# Mutating an antibody Fv against a chromo domain-containing protein

The target is a rosid chromo domain-containing protein, or possibly one domain of it: MKDLSRDESKRAPITVVTAFDKDVEYILADRVIQKRGVPNYTEYLVKWKGLPDSEVSWERGDTLWQFTEHIQQYKDEDATMTS

The starting Fv, numbered sequentially along each chain: VH: EVQLQQSGAELVKPGASVKLSCTASGFTVRFHYMHWVKQRPEQGLEWIGRIFPVIGELKYDPKFQGKATITADTSSNTAYLQLSSLTSEDTAVYYCARGTNMGYWGQGTTLTVSS VL: DIVLTQSQKFMSTSVGDRVSVTCKASQNYGNQVAWYQQKPGQSPKALIYSATSRFSGVPDRFTGSGSGTDFTLTISNVQSEDLAEYFCQQQTPTNVTFGGGTKLEIK

This is the structural model for those sequences.
Amino acid sequence: MKDLSRDESKRAPITVVTAFDKDVEYILADRVIQKRGVPNYTEYLVKWKGLPDSEVSWERGDTLWQFTEHIQQYKDEDATMTS
Amino acid sequence: EVQLQQSGAELVKPGASVKLSCTASGFTVRFHYMHWVKQRPEQGLEWIGRIFPVIGELKYDPKFQGKATITADTSSNTAYLQLSSLTSEDTAVYYCARGTNMGYWGQGTTLTVSS
Amino acid sequence: DIVLTQSQKFMSTSVGDRVSVTCKASQNYGNQVAWYQQKPGQSPKALIYSATSRFSGVPDRFTGSGSGTDFTLTISNVQSEDLAEYFCQQQTPTNVTFGGGTKLEIK
């Protein structure tokens, strides 16, 4: 029998330290994702510290729980009006 | 701090093309949405399109496809709007704006297409 | 195609009053709705984003509300400097659309 079921919850990779070694330099943008059958969620465009610009990536807000200060700084800066 | 400085007023003939500029200071255009917006006298605001250089995004309102070309030059930190085949309908003030929520606006450039 | 309708093109009020500027979307494209103020001879100035959130520096007498297709900008305790035109704006993933504007006069 072929069991291809993965645990429905995330399985911690053997390199969990590697996933946490990536650090956020800036949040550049946000967008709301609307898909049928899925609650809306926010993605953030992340510039990673020490990585080239080609490595910017859209990340789900719920995966960025360690970087709430960067997200808040982005929101404050993007929501600053000019005269 | 953050500023968007737009190029000066233009007076052009019908049928010509024009290239308007928006030079940023206090940030790099490479990492931001840069929008262009048209406003005719006694009329509202019309979104033309936007560019996000680092991700290569370029979007236009369908009304401006074929009329407008948006570019950015990261070395000069400048966004551009080129308008082709000008007519009197293109006489307007053109604004650039920055950000997901368009919080920063340039001072506007007046374009007059001679009658 | 999304259309934003501001059904009143002109509104008149008095200092100290409360006024509401309305904006109706032709379809429900979510709550990525913003409000902008434009005084004569000036660039637009951002007031509200995401239907209800104030930009930094915007007085708390400016309040955004609504969801779905119906959105409102309410100005409490109107001041003389609120003489302006007000535009709503909605974003979708591919497009941005402005309402036609509402000019607010202060008696």
């Amino acid at each position: 029998m072929k069991d291809l079921s993965r645990d429905e919850s995330k399985r911690a990779p053997i390199t969990v330290v590697t996933a946490f070694d990536k650090d956020v330099e800036y949040i550049l943008a946000d967008r709301v994702i609307q898909k049928r059958g899925v609650p809306n969620y926010t993605e953030y465009l992340v510039k990673w510290k020490g990585l080239p610009d080609s490595e910017v990536s859209w990340e789900r807000g719920d995966t960025l729980w360690q970087f709430t200060e960067h997200i808040q700084q982005y929101k404050d800066e993007d929501a600053t009006m000019t005269s | 701090e953050v500023q968007l400085q737009q190029s000066g007023a233009e007076l052009v003939k019908p049928g010509a093309s024009v290239k308007l500029s928006c030079t940023a200071s206090g940030f790099t255009v490479r990492f931001h949405y840069m929008h262009w917006v048209k406003q005719r006298p006694e009329q509202g605001l019309e979104w033309i399109g936007r560019i996000f250089p680092v991700i290569g995004e370029l979007k236009y309102d369908p009304k401006f496809q074929g009329k407008a070309t948006i570019t950015a030059d990261t070395s000069s930190n400048t966004a551009y709007l080129q308008l082709s085949s000008l007519t009197s309908e293109d006489t307007a003030v053109y604004y650039c704006a920055r950000g997901t929520n368009m919080g920063y606006w340039g001072q506007g450039t007046t374009l007059t297409v001679s009658s | 195609d999304i259309v934003l309708t501001q059904s009143q093109k002109f509104m008149s009020t008095s200092v100290g009053d409360r006024v509401s500027v309305t904006c109706k979307a032709s379809q429900n494209y979510g709550n990525q709705v913003a409000w902008y103020q434009q005084k004569p001879g000036q660039s637009p100035k951002a007031l509200i984003y995401s239907a209800t959130s104030r930009f930094s520096g915007v007085p708390d007498r400016f309040t955004g509300s609504g969801s779905g297709t119906d959105f409102t900008l309410t100005i409490s305790n109107v001041q003389s400097e609120d003489l302006a035109e007000y535009f709503c704006q909605q974003q979708t993933p591919t497009n941005v659309t402005f309402g036609g504007g509402t000019k607010l006069e202060i008696k």

All structures and binding outcomes here are predicted rather than measured.

## Step 1: leucine in place of VH Phe31, alanine in place of VH Val54

Up, down or flat: where does this pair send predicted binding? Down, so the start remains the running best.

VH Leu31 keeps phenylalanine's contacts with target Leu28 and Asp53 and adds Tyr26. VH Ala54, however, loses target Val56 and only grazes Asp53. Alanine may be too small here, though neither mutation is tested alone.

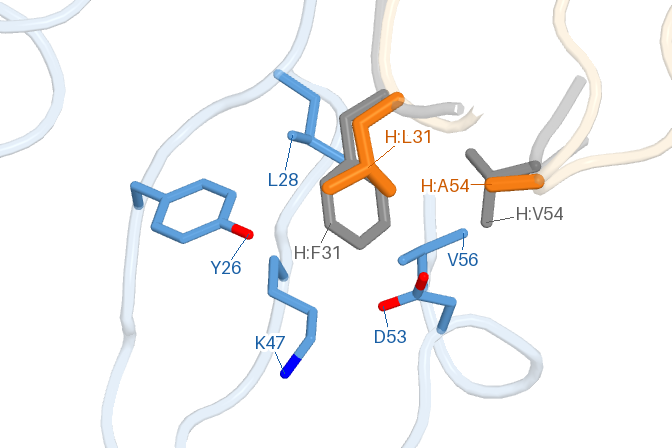
VH Leu31 and Ala54 near target Tyr26, Leu28, Asp53 and Val56, with old side chains gray, new ones orange and target residues blue. Throughout, dashed lines are the polar contacts of just the one model drawn; the description keeps to bonds found in a majority of the models.

## Step 2: isoleucine in place of VH Val54, arginine in place of VH Tyr104

Is this variant predicted to bind more strongly? Yes, and it becomes the running best.

VH Ile54 keeps target Asp53 and Val56 and also reaches Leu28, plausibly burying more hydrophobic surface. VH Arg104 still rests against target Thr82 and trades packing against Thr80 for a hydrogen bond to its backbone. Either mutation could be responsible.

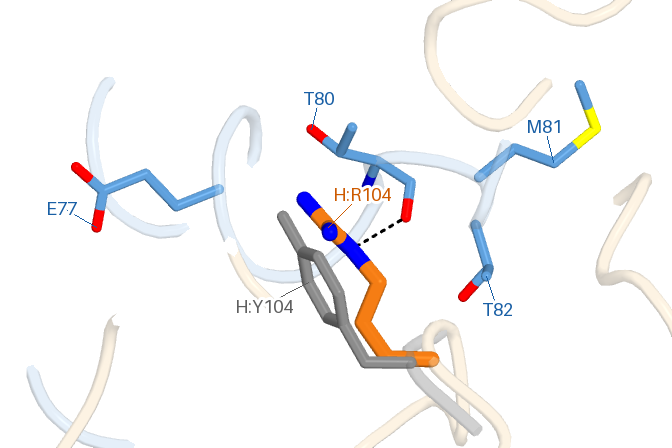
Arginine in place of VH Tyr104, near target Thr80, Met81 and Thr82.

## Step 3: tyrosine in place of both VH Gly103 and VH Arg104

Any predicted binding penalty? Yes, a penalty, and both are dropped.

VH Gly103 only brushed the target's tail; tyrosine there presses against target Ala79, which VL Tyr49 loses. VH Tyr104 bonds to the backbone of target Glu77 instead of Thr80. The added bulk may displace the tail.

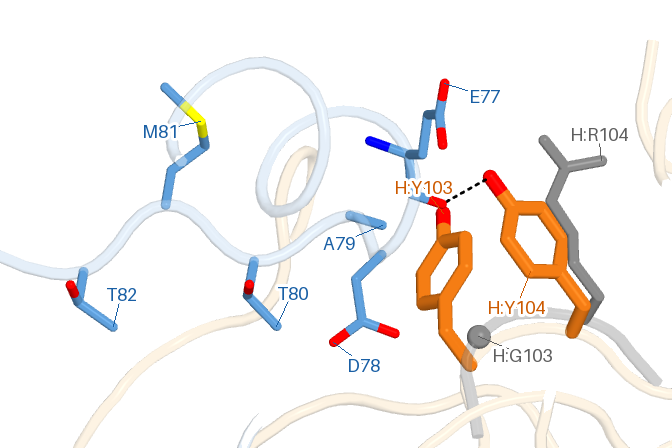
Tyrosines in place of VH Gly103 and Arg104, beside target Glu77 through Thr82.

## Step 4: methionine in place of VH Asn101

What should happen to target engagement? It is expected to weaken, so asparagine stays.

VH Asn101 hydrogen-bonds to target Asp78 through its side chain. Methionine offers packing and a backbone hydrogen bond instead, suggesting that this carboxylate prefers a polar side chain.

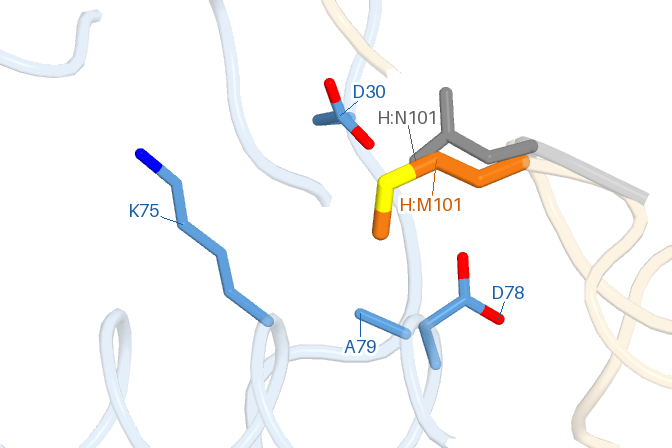
Methionine in place of VH Asn101, near target Asp30 and Asp78.

## Step 5: isoleucine in place of VH Phe52, aspartate in place of VL Phe55

Does modelled binding go up, go down or stay flat? Far down; neither is kept.

VH Ile52 scarcely reaches target Ala29 and Leu45, which the ring covered. VL Asp55 still meets target Ala79, but VL Ser56 loses its backbone bonds to target Ala79 and Met81. A charge beside these nonpolar residues may be costly, and a new salt bridge from VH Glu57 to target Arg31 does not rescue the pair.

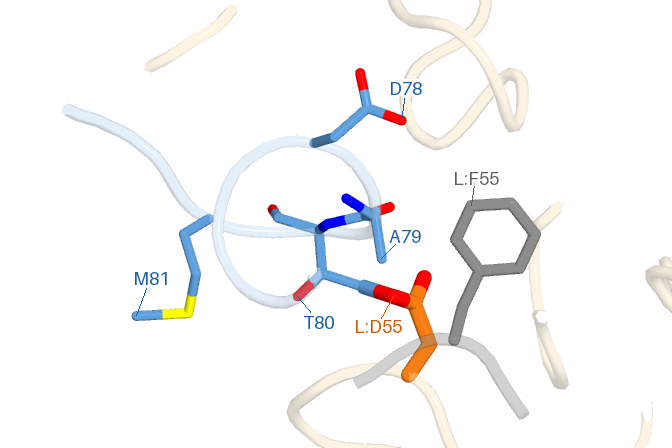
Aspartate in place of VL Phe55, beside target Asp78 through Met81.

## Step 6: phenylalanine in place of VH Tyr33, tyrosine in place of VH Arg104

Is this a stronger binder? No, it is predicted to be weaker and is set aside.

VH Phe33 preserves the contact with target Ala29. VH Tyr104 lies against target Thr80 and Thr82 without arginine's hydrogen bond, and VL Ser56 loses its bond to target Met81. These small shifts leave the cause unclear.

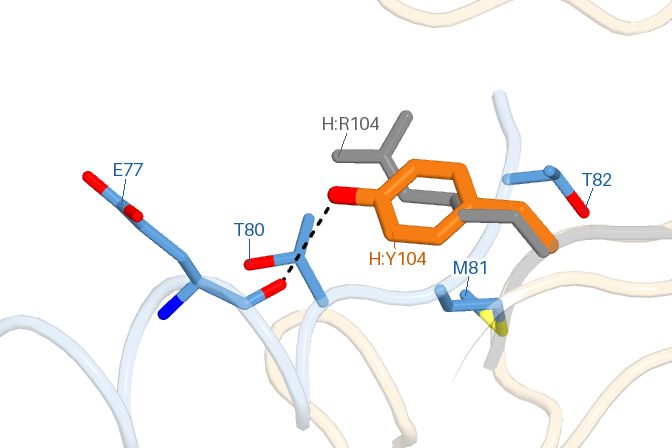
Tyrosine in place of VH Arg104, near target Thr80 and Thr82.

## Step 7: tyrosine in place of VH Phe52, alanine in place of VH Gly103, serine in place of VH Arg104, asparagine in place of VL Tyr29

Do these four carry a predicted penalty? Yes, a large one, and all are discarded.

The old residues touched several parts of the target, including Ala29, Gln34, Leu45 and the tail. The variant cannot be placed reliably, so its contacts offer no explanation.

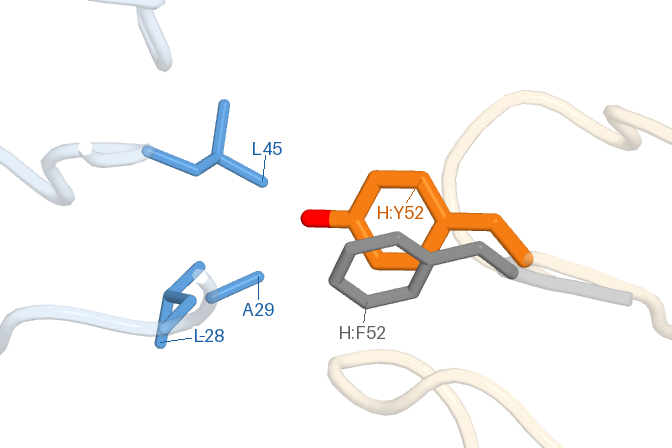
Tyrosine in place of VH Phe52, overlaid on the earlier design's pose near target Leu28, Ala29 and Leu45.

## Step 8: asparagine in place of VH Arg30, lysine in place of VH Ile54

What is the forecast for engagement? Probably much weaker; the running best stands.

Asparagine cannot reproduce the salt bridge from VH Arg30 to target Asp53, and lysine brings charge where isoleucine met target Leu28 and Val56. Both are plausible costs, but no dependable pose emerges to check them.

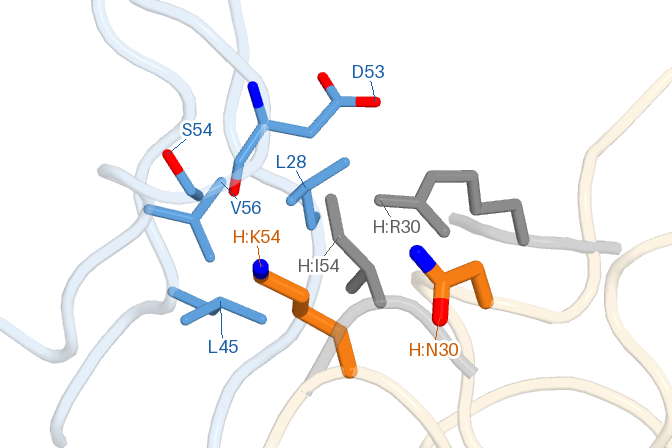
The new VH Asn30 and Lys54, with target Leu28, Asp53 and Val56.

## Step 9: leucine in place of VL Phe55

Is predicted binding up, down or flat? Flat, so phenylalanine stays.

Leucine keeps target Ala79 and adds Met81, while VL Ser56 loses its backbone bond to target Ala79. This position apparently does not require an aromatic ring.

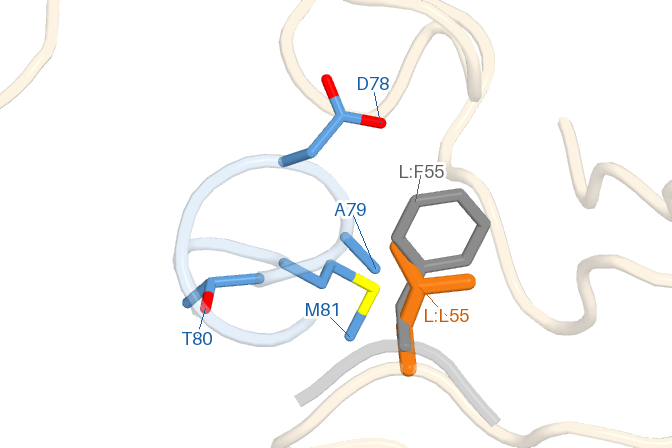
Leucine in place of VL Phe55, near target Ala79 and Met81.

## Step 10: histidine in place of VH Thr100

Does histidine make a stronger binder? No, a far weaker one by prediction, and it is dropped.

Threonine sits against target Asp30, hydrogen-bonds to Tyr74 and makes a backbone bond to Asp78. Histidine engages only Asp30, by packing and a bond to its backbone. The ring probably fits poorly where a small hydroxyl-bearing residue sat.

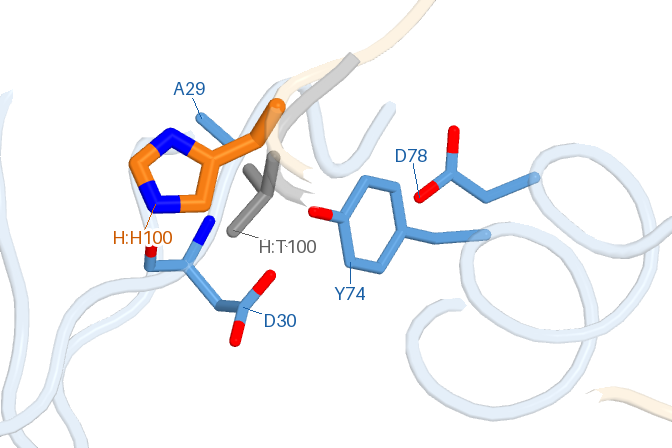
Histidine in place of VH Thr100, near target Asp30, Tyr74 and Asp78.

## Step 11: arginine in place of VH Asn101

Any binding penalty from arginine? None; it is a predicted bonus, and the variant becomes the running best.

Asparagine bonded to target Asp78 alone. Arginine forms salt bridges with both Asp30 and Asp78 and lies along Asp78 and Ala79. Since long, neutral methionine fared worse than asparagine, positive charge is the likely advantage.

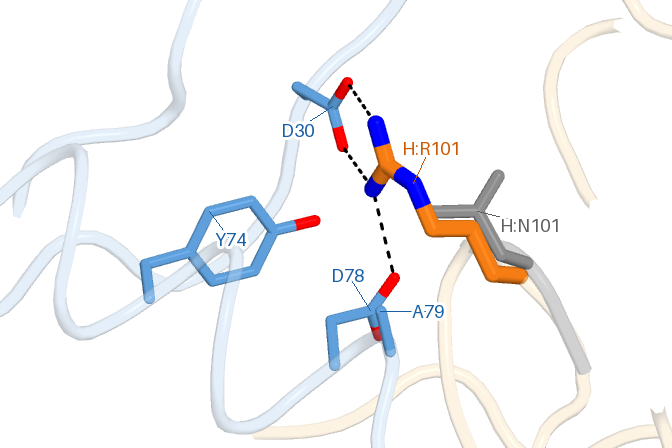
Arginine in place of VH Asn101, near target Asp30, Asp78 and Ala79.

## Step 12: lysine in place of VH Thr100

What consequence is expected for engagement? Probably weaker engagement, so threonine remains.

Lysine retains the backbone bond to target Asp78 but loses Asp30 and Tyr74, and it forms no salt bridge. Both replacements for threonine forfeit the Tyr74 hydrogen bond, which suggests that it matters.

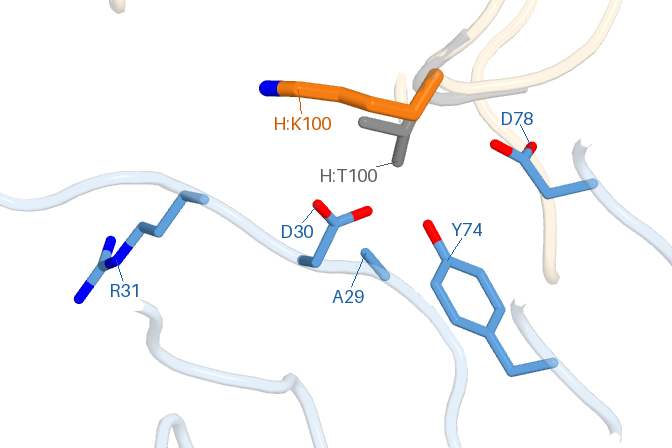
Lysine in place of VH Thr100, near target Asp30, Tyr74 and Asp78.

## Step 13: proline in place of VH Ile54, asparagine in place of VH Arg104, leucine in place of VL Tyr49, tryptophan in place of VL Phe55

Up, down or flat for computed binding? Sharply down; none is carried forward.

VH Ile54 covered target Leu28, Asp53 and Val56, while the other three held Ala79 and Thr80. Disturbing both patches may be too much, but without a trustworthy pose the cause stays open.

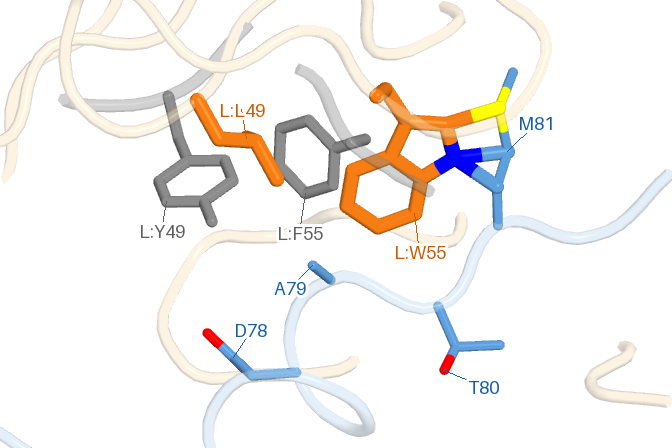
The new VL Leu49 and Trp55, with target Asp78 through Met81.

## Step 14: proline in place of VH Thr28, lysine in place of VH His32, isoleucine in place of VH Leu58, tyrosine in place of VH Arg104

Is this variant stronger? No, it is predicted to bind about as well, and the running best is unchanged.

VH positions 28 and 58 make no lasting target contact before or after. VH Lys32 gains a salt bridge with target Glu77, and VH Tyr104 keeps target Thr80 while adding Met81 and Thr82. The contacts do not explain why these additions bring no gain.

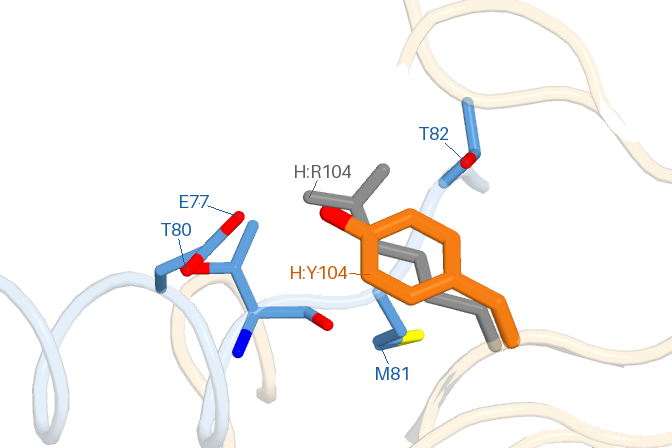
Tyrosine in place of VH Arg104, near target Glu77 and Thr80 through Thr82.

## Step 15: leucine in place of both VH Phe31 and VH Phe52, tyrosine in place of VH Arg104, isoleucine in place of VL Pro93

Any penalty from this set? None; the prediction is a bonus, and all four are kept.

VH Leu31 adds target Tyr26 to its Leu28 contact, and VL Ile93 reaches target Arg31, where proline had no steady partner. VH Tyr104 trades arginine's hydrogen bond for broader packing along target Thr80 through Thr82. These gains may outweigh the retreat of VH Leu52, which loses target Leu28 and Ala29 and only skims Leu45. No single mutation can take the credit.

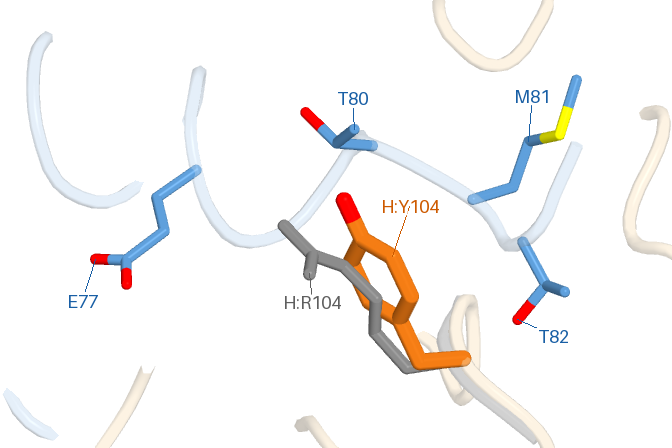
Tyrosine in place of VH Arg104, beside target Thr80, Met81 and Thr82.

## What this target wants from a binder

Step 15 gives the best design overall, predicted to bind far better than the start. It carries VH Leu31, Leu52, Ile54 and Arg101 and VL Ile93, with VH Tyr104 restored.

Its sequence: VH: EVQLQQSGAELVKPGASVKLSCTASGFTVRLHYMHWVKQRPEQGLEWIGRILPIIGELKYDPKFQGKATITADTSSNTAYLQLSSLTSEDTAVYYCARGTRMGYWGQGTTLTVSS VL: DIVLTQSQKFMSTSVGDRVSVTCKASQNYGNQVAWYQQKPGQSPKALIYSATSRFSGVPDRFTGSGSGTDFTLTISNVQSEDLAEYFCQQQTITNVTFGGGTKLEIK

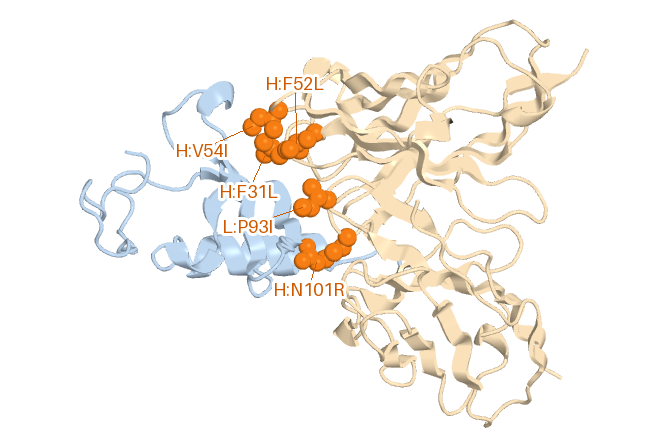
The final complex, with the target pale blue, the binder pale orange and side chains that differ from the start as orange spheres.

At the target's acidic patch, the predictions favor arginine at VH 101, bridging target Asp30 and Asp78, next to a small threonine at VH 100 that bonds to target Tyr74. These are the firmest lessons, because single mutations isolate them.

Elsewhere they favor aliphatic side chains at VH 31 and 54 around target Leu28, with VH Arg30 paired to target Asp53. Along the target's tail, Ala79 through Thr82, they favor glycine at VH 103, tyrosine or arginine at VH 104, and phenylalanine or leucine at VL 55.

They disfavor histidine or lysine at VH 100 and methionine at VH 101. Combined mutations also warn, less certainly, against bulk at VH 103, negative charge at VL 55, and alanine, lysine or proline at VH 54.